# Mutating a helical minibinder against bacterial flavodoxin

Target sequence, flavodoxin: MKNIAIFYASSTGNTKAIAEQLSKNLDGIKEYNIKLTGCEYMRDYENLILGISTWEDGKMQEDWEKSWEEFSRIDFKNKKVAIFGLGNQKKYKNNFLDAMGKLYKQLIKANAQVIGFTSTIGYEFEKSEAVIENSFVGLALDLENKEDNLKKIEEWTTILKREFK

Starting binder sequence, 70 residues: QPRRDGSQRRSSREEDRELLQLMLQHFQRQYAEHVAQAAAGEGGDARLQREIARLAQRIARLEERLRRLQ

In silico complex, binder last:
Amino acid sequence: MKNIAIFYASSTGNTKAIAEQLSKNLDGIKEYNIKLTGCEYMRDYENLILGISTWEDGKMQEDWEKSWEEFSRIDFKNKKVAIFGLGNQKKYKNNFLDAMGKLYKQLIKANAQVIGFTSTIGYEFEKSEAVIENSFVGLALDLENKEDNLKKIEEWTTILKREFK
Amino acid sequence: QPRRDGSQRRSSREEDRELLQLMLQHFQRQYAEHVAQAAAGEGGDARLQREIARLAQRIARLEERLRRLQ
Repeated sequence: MKNIAIFYASSTGNTKAIAEQLSKNLDGIKEYNIKLTGCEYMRDYENLILGISTWEDGKMQEDWEKSWEEFSRIDFKNKKVAIFGLGNQKKYKNNFLDAMGKLYKQLIKANAQVIGFTSTIGYEFEKSEAVIENSFVGLALDLENKEDNLKKIEEWTTILKREFK
Repeated sequence: QPRRDGSQRRSSREEDRELLQLMLQHFQRQYAEHVAQAAAGEGGDARLQREIARLAQRIARLEERLRRLQ
């Protein structure tokens, strides 16, 4: 098994459920809830998946906020990082997945190789900080489209298996 | 003060330029890695070539945006 792990935070369990499905699709890779472990174990992996939900008008999930300084001190040089975001494109159409965009910006400042960009085709949001040059900087998941999310997760993990070290 | 008050005279435009430069460097590293993989004859050439083309397009668009901010 490649040296891969998932790091996430979850307030209502939805982000946790996505992390569990990704782990299953990737042969049971380790999952870390940053509320419980913080960010320190990220240093141990060459390949990382980070999961974050966006709340209200673009707010980052609270455990990510609490760990942000710790996260910001990590050097991601020589690491490949994929991001997934969960939001609600209809309810928060001007801030869809903004927290995923914030993760991306910090990761490139920290020298990460961010992989797993996905298409914006088929989405109905108006604005998102997670869109860079007409692509999402990671896997874009909508709380209201659970069946569609499962298909996107499967396609994305196929990509990640090829792109990870 | 929420951030780097002592930095003096940094504008929103300058911060945008710095972010675009980081994004450009990130895509340039990925481009170089993929080109090296293609030169080594790694399998899956069609998929790798699509990724190289996509990265080249992103790089070109970012370079244009940076020129407009100067």

The site on flavodoxin centred on a loop running from A112 to F117. Around it lay a helix bearing Y104, K105, I108 and K109, a loop from I132 to S135, the strand residue K80, and the helical residues T158, R162 and E163. Hydrophobic side chains thus sat among charged and polar groups.

All structures and changes in binding described here came from computer prediction rather than laboratory measurement. Each trial made one mutation in the current lead, the best binder design up to that point. The first lead was the starting design, which could not be placed on the target with confidence.

## Trial 1: L22M

L22M, in the binder's first helix, was predicted to impair binding. Methionine is longer and more flexible than leucine, but neither design had a reliable pose, so contacts could not explain the difference. Leucine was kept.

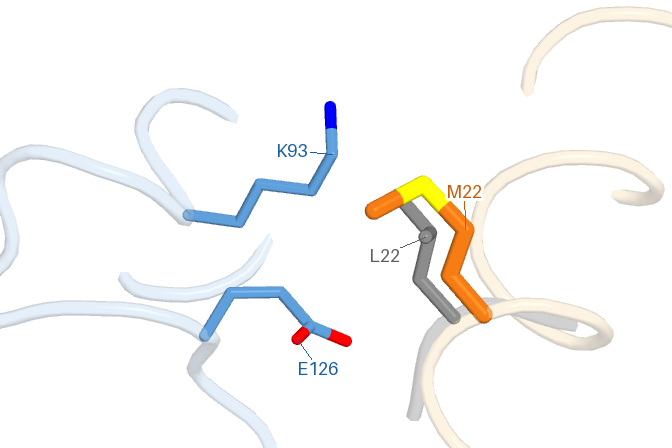
L22M near target K93 and E126, with the old binder laid onto the new pose, the old side chain in gray, the new one in orange and target residues in blue. Each close-up shows one of several predicted models, with close polar atoms joined by dashes; the text follows the consensus of the predictions, so the two can differ.

## Trial 2: H26S

With H26S, also in the first helix, the design was predicted to bind far better. A confident pose emerged, in which the serine lightly brushed target I108, A112, Q113 and V114. Since serine made so little contact itself, the likely benefit was the removal of a bulky ring that had kept the helix from settling against the target. This variant became the current lead.

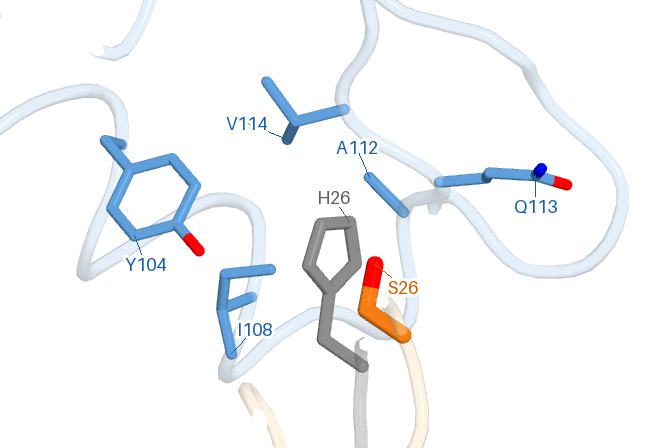
H26S with target Y104, I108, A112, Q113 and V114.

## Trial 3: F27L

The neighbouring mutation F27L was predicted to diminish binding sharply. Binder F27 had rested against target F117, whereas the leucine variant had no dependable pose. Leucine is also hydrophobic, which suggested that the size or flat face of the aromatic ring mattered. F27 stayed.

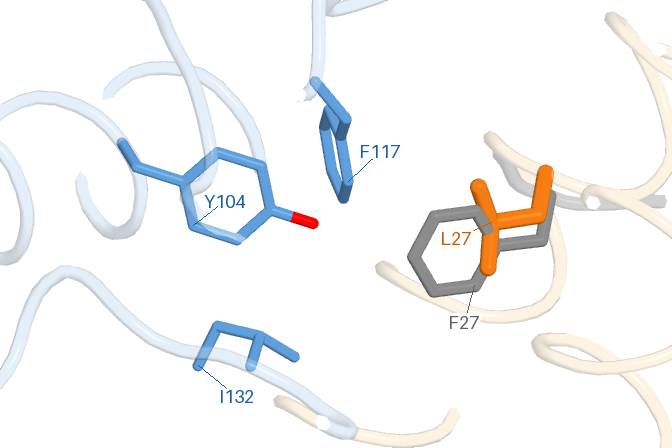
F27L with target Y104, F117 and I132.

## Trial 4: E33M

E33M, further along the first helix, gave a design predicted to bind worse. The glutamate had formed a salt bridge with target K80 and a hydrogen bond to target Q113, although it lay near the like charge of target E163. Methionine only grazed K80 and Q113, and binder H34 lost its hydrogen bond to E163. These polar losses apparently outweighed any relief of repulsion, and the mutation was dropped.

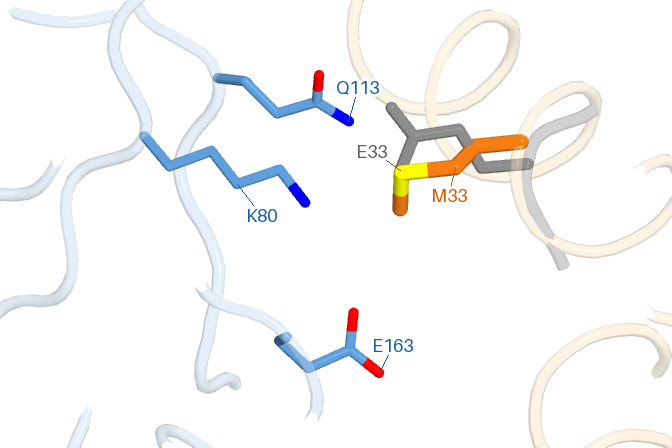
E33M with target K80, Q113 and E163.

## Trial 5: E33R

Reversing the same charge with E33R was predicted to impair binding severely. The binder could no longer be placed confidently. A positive side chain in place of the partner of target K80 may have turned attraction into repulsion that this lead could not absorb. Glutamate was retained.

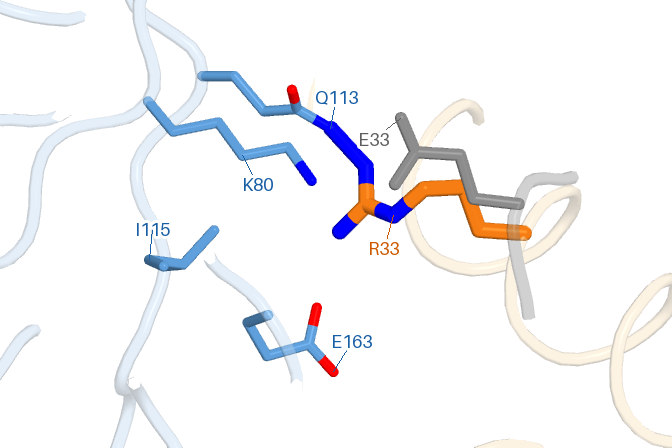
E33R with target K80, Q113, I115 and E163.

## Trial 6: L19S

The first-helix variant L19S was predicted to bind much worse. Leucine had lain against target K105 and I108, and with serine the pose became uncertain. The hydrocarbon stem of a lysine can join an isoleucine in a nonpolar patch, which serine was probably too small and polar to cover. The lead was unchanged.

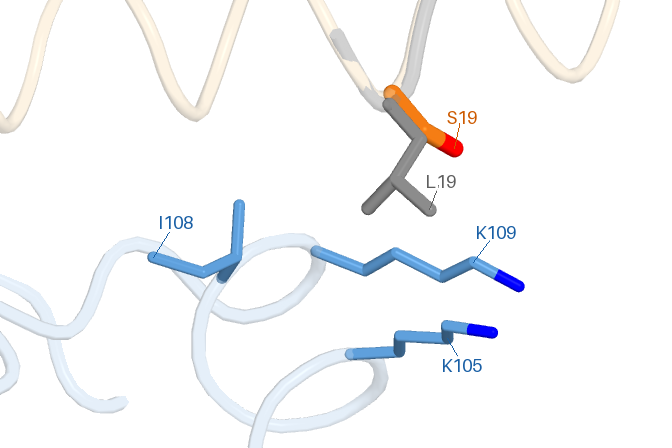
L19S laid onto the earlier design's pose, with target K105, I108 and K109.

## Trial 7: E15R

E15R, early in the first helix, was predicted to diminish binding and was discarded. Neither side chain touched the target consistently, so direct contacts did not account for the result. A longer-range repulsion between arginine and the lysines of the target helix was one possibility.

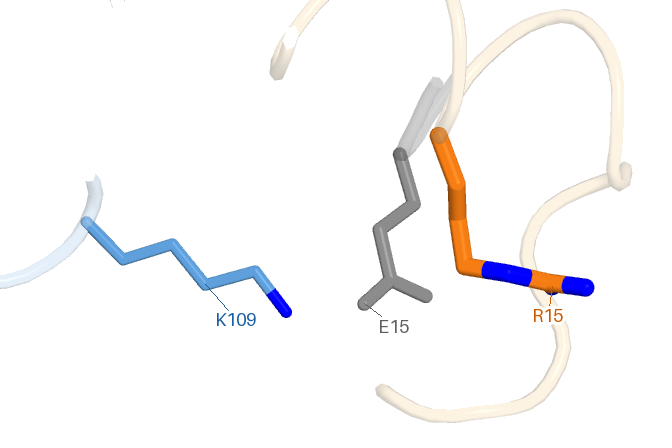
E15R with target K109.

## Trial 8: L22Q

L22Q was predicted to impair binding greatly. In the current lead, binder L22 leaned on target I108, but the glutamine variant lacked a trustworthy pose. A polar amide was presumably a poor partner for the hydrocarbon side chain of isoleucine. Leucine remained.

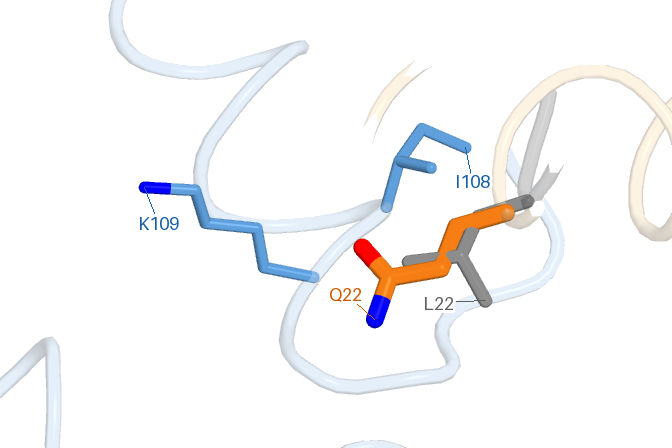
L22Q with target I108 and K109.

## Trial 9: Q30M

Carrying Q30M in its first helix, the binder was predicted to bind worse. Glutamine had touched target Q113 and hydrogen-bonded to the backbone of target V114. Methionine kept the Q113 contact but lost the bond, and a new contact between binder L22 and target K109 seemed insufficient compensation. Q30 was kept.

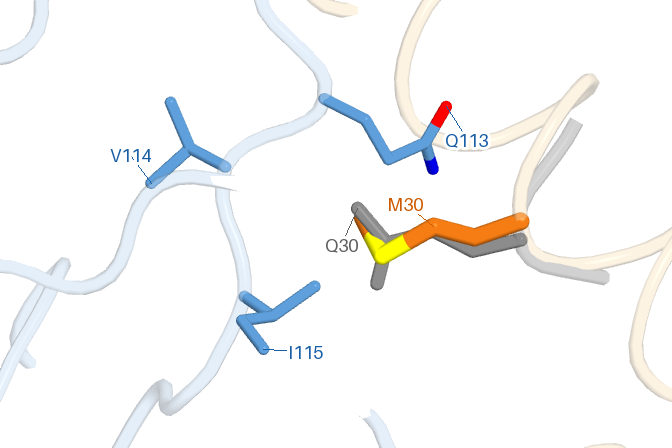
Q30M with target Q113, V114 and I115.

## Trial 10: L19N

L19N was predicted to diminish binding steeply. The leucine's packing against target K105 and I108 gave way to an unreliable pose. Asparagine is closer to leucine in size than serine is, so this result pointed to a need for nonpolar character as well as bulk. The mutation was set aside.

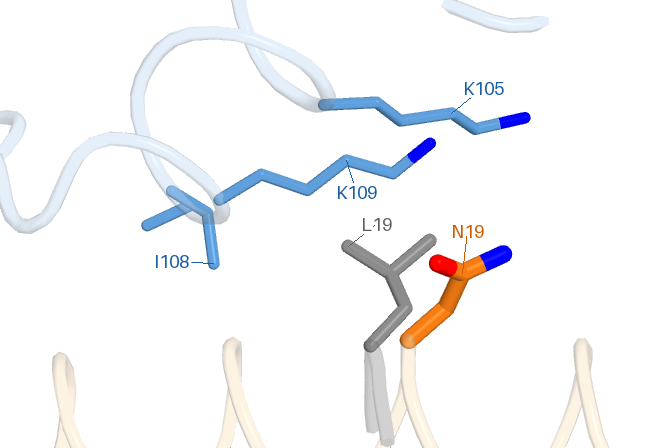
L19N laid onto the earlier design's pose, with target K105, I108 and K109.

## Trial 11: L22Y

The L22Y variant was predicted to bind far worse and was not kept. Where leucine had met target I108, tyrosine left the binder without a convincing placement. Its long, rigid ring and hydroxyl may have fitted poorly. Together with the methionine and glutamine results, this suggested a preference for a compact, branched hydrophobic side chain.

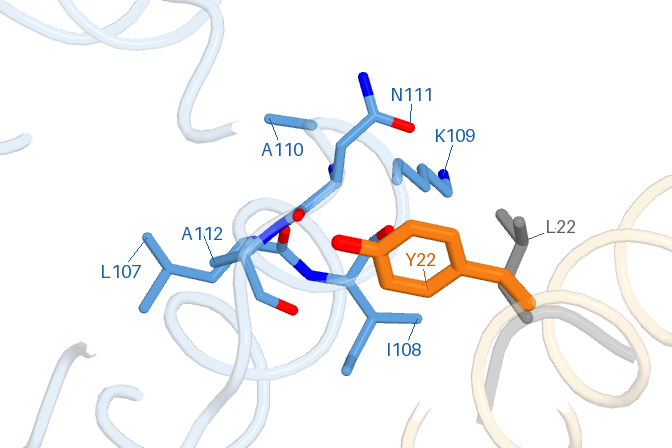
L22Y laid onto the earlier design's pose, with target residues L107 through A112.

## Trial 12: Q37W

Q37W, late in the first helix, was predicted to improve binding. Glutamine had made no lasting contact, whereas tryptophan lay against target R162 and E163, its broad ring probably covering the hydrocarbon parts of those charged side chains. Binder D45, in a loop, also gained a salt bridge with R162, although binder E51 came near the like charge of E163. The current lead became H26S+Q37W.

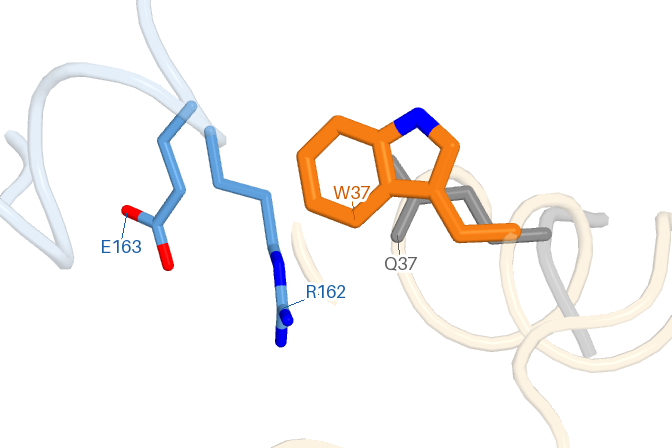
Q37W with target R162 and E163.

## Trial 13: L55W

In the second helix, L55W was predicted to boost binding strongly. Leucine had not engaged the target consistently, but the larger tryptophan reached target F117, already a partner of binder F27. Binder L19 also gained contact with target K109, and F27 with target E133. Aromatic packing on F117 from both helices plausibly seated the whole binder more firmly. H26S+Q37W+L55W became the current lead.

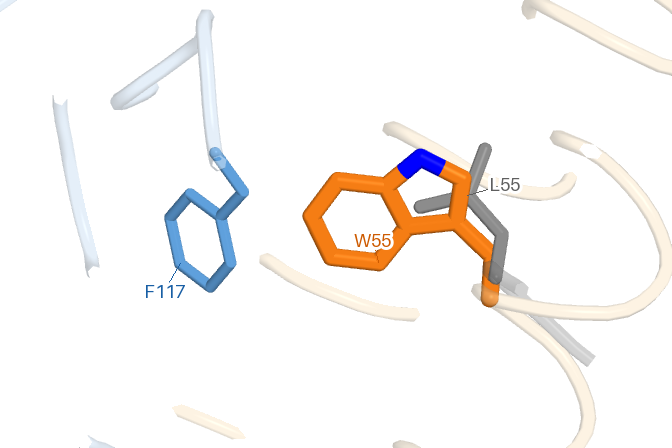
L55W with target F117.

## Trial 14: L19E

L19E was predicted to impair binding heavily. Leucine had nestled among target K105, I108 and K109, and with glutamate no credible pose remained. Although the lysines might have seemed to invite a negative charge, the position appeared to depend on nonpolar packing, as the serine and asparagine variants had implied. L19 was retained.

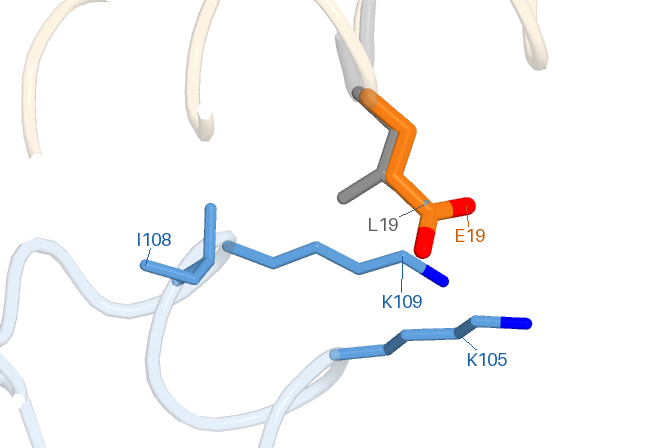
L19E laid onto the earlier design's pose, with target K105, I108 and K109.

## Trial 15: Q30M

Repeated in the current lead, Q30M was predicted to leave binding about the same. Methionine gave up the hydrogen bond to the backbone of target V114, kept contact with target I115 and added contact with target Q113. Elsewhere, binder W37 regained a contact with target R162 that had lapsed in this lead, while binder L62 parted from target E133. The broader interface may have made the hydrogen bond less important than in trial 9. The mutation was not adopted.

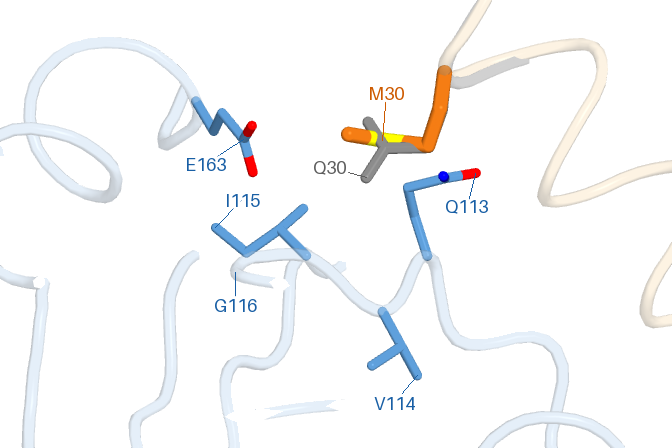
Q30M with target Q113, V114, I115, G116 and E163.

## Trial 16: E33R

When E33R was made in this lead, the design was predicted to bind about as well as before. The salt bridge with target K80 was lost, and arginine lay against that lysine despite their like charges. In exchange, it formed a salt bridge with target E163 and a hydrogen bond to that residue's backbone.

Binder Q30 switched its hydrogen bond from target V114 to E163, binder S26 bonded to target Q113, and binder W37 touched target R162. The tryptophans, absent in trial 5, perhaps held the binder in place while its polar groups found new partners. The lead kept E33.

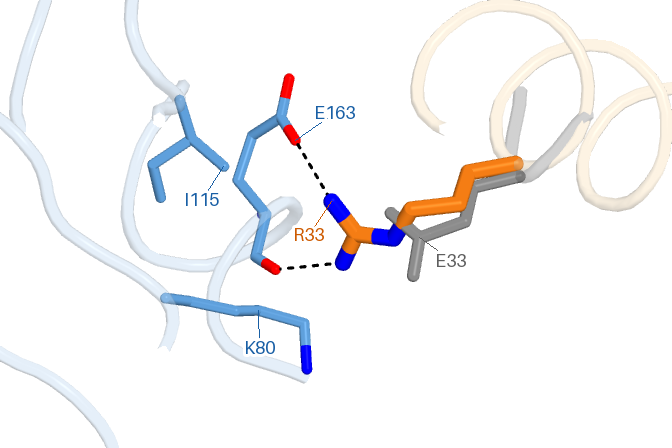
E33R with target K80, I115 and E163.

## Trial 17: R29T

R29T, in the first helix, made little difference to predicted binding. Threonine rested on target Q113 as arginine had, and binder Q30 gained a hydrogen bond to the same residue. Neither the length nor the charge of arginine seemed essential here. The lead stood.

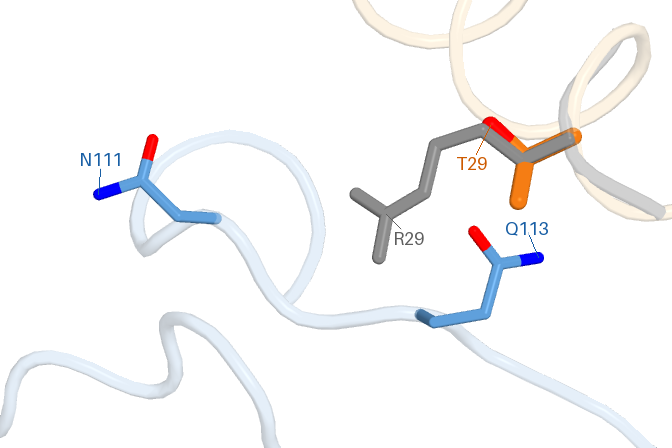
R29T with target N111 and Q113.

## Trial 18: L48E

Predicted binding was essentially unchanged by L48E, in the second helix. Leucine had only skimmed target R162, while glutamate formed a salt bridge with it. However, binder L22 lost contact with target I108, binder H34 lost its hydrogen bond to target E163, and binder Q30 traded its bond to target V114 for one to target Q113. Gains and losses apparently cancelled, and the mutation was not carried forward.

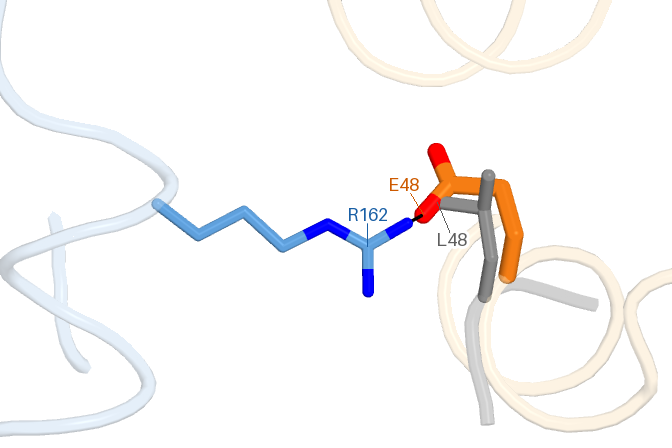
L48E with target R162.

## The final design

The best design was H26S+Q37W+L55W. It had a confidently modelled interface and was predicted to bind far better than the starting design.

Final binder sequence: QPRRDGSQRRSSREEDRELLQLMLQSFQRQYAEHVAWAAAGEGGDARLQREIARWAQRIARLEERLRRLQ

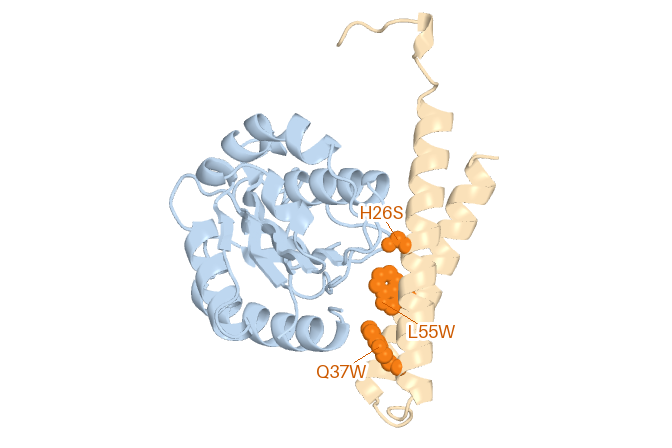
The whole final complex, with flavodoxin in pale blue, the binder in pale orange and the side chains introduced by H26S+Q37W+L55W as orange spheres.

## What flavodoxin wanted from a binder

The predictions favored hydrophobic packing around target I108, supplied by binder L19, L22 and M23, with a small side chain close by at position 26. Leucine was preferred to every alternative tried at 19 and 22. They also favored large aromatic side chains: binder F27 and W55 against target F117, and binder W37 against target E163.

Polar contacts surrounded this core. Binder Q30 bonded to the backbone of target V114, binder H34 bonded to target E163, and binder E33 and D45 paired with target K80 and R162, respectively. Binder R58, R61, L62 and R65 lined the target loop from E133 to S135, with R65 forming a salt bridge to E133. Like M23, H34 and D45, these second-helix residues were never mutated, so their roles rested on the modelled structure alone.

The changes to avoid, by these predictions, were polar or charged residues at binder position 19, polar or bulkier ones at 22, a return to histidine at 26, loss of the ring at 27 and arginine at 15. Positions 30 and 33 favored glutamine and glutamate in the smaller interface but tolerated substitution once both tryptophans were present. In that setting, new salt bridges from positions 33 and 48 came with losses of other contacts and brought no predicted gain.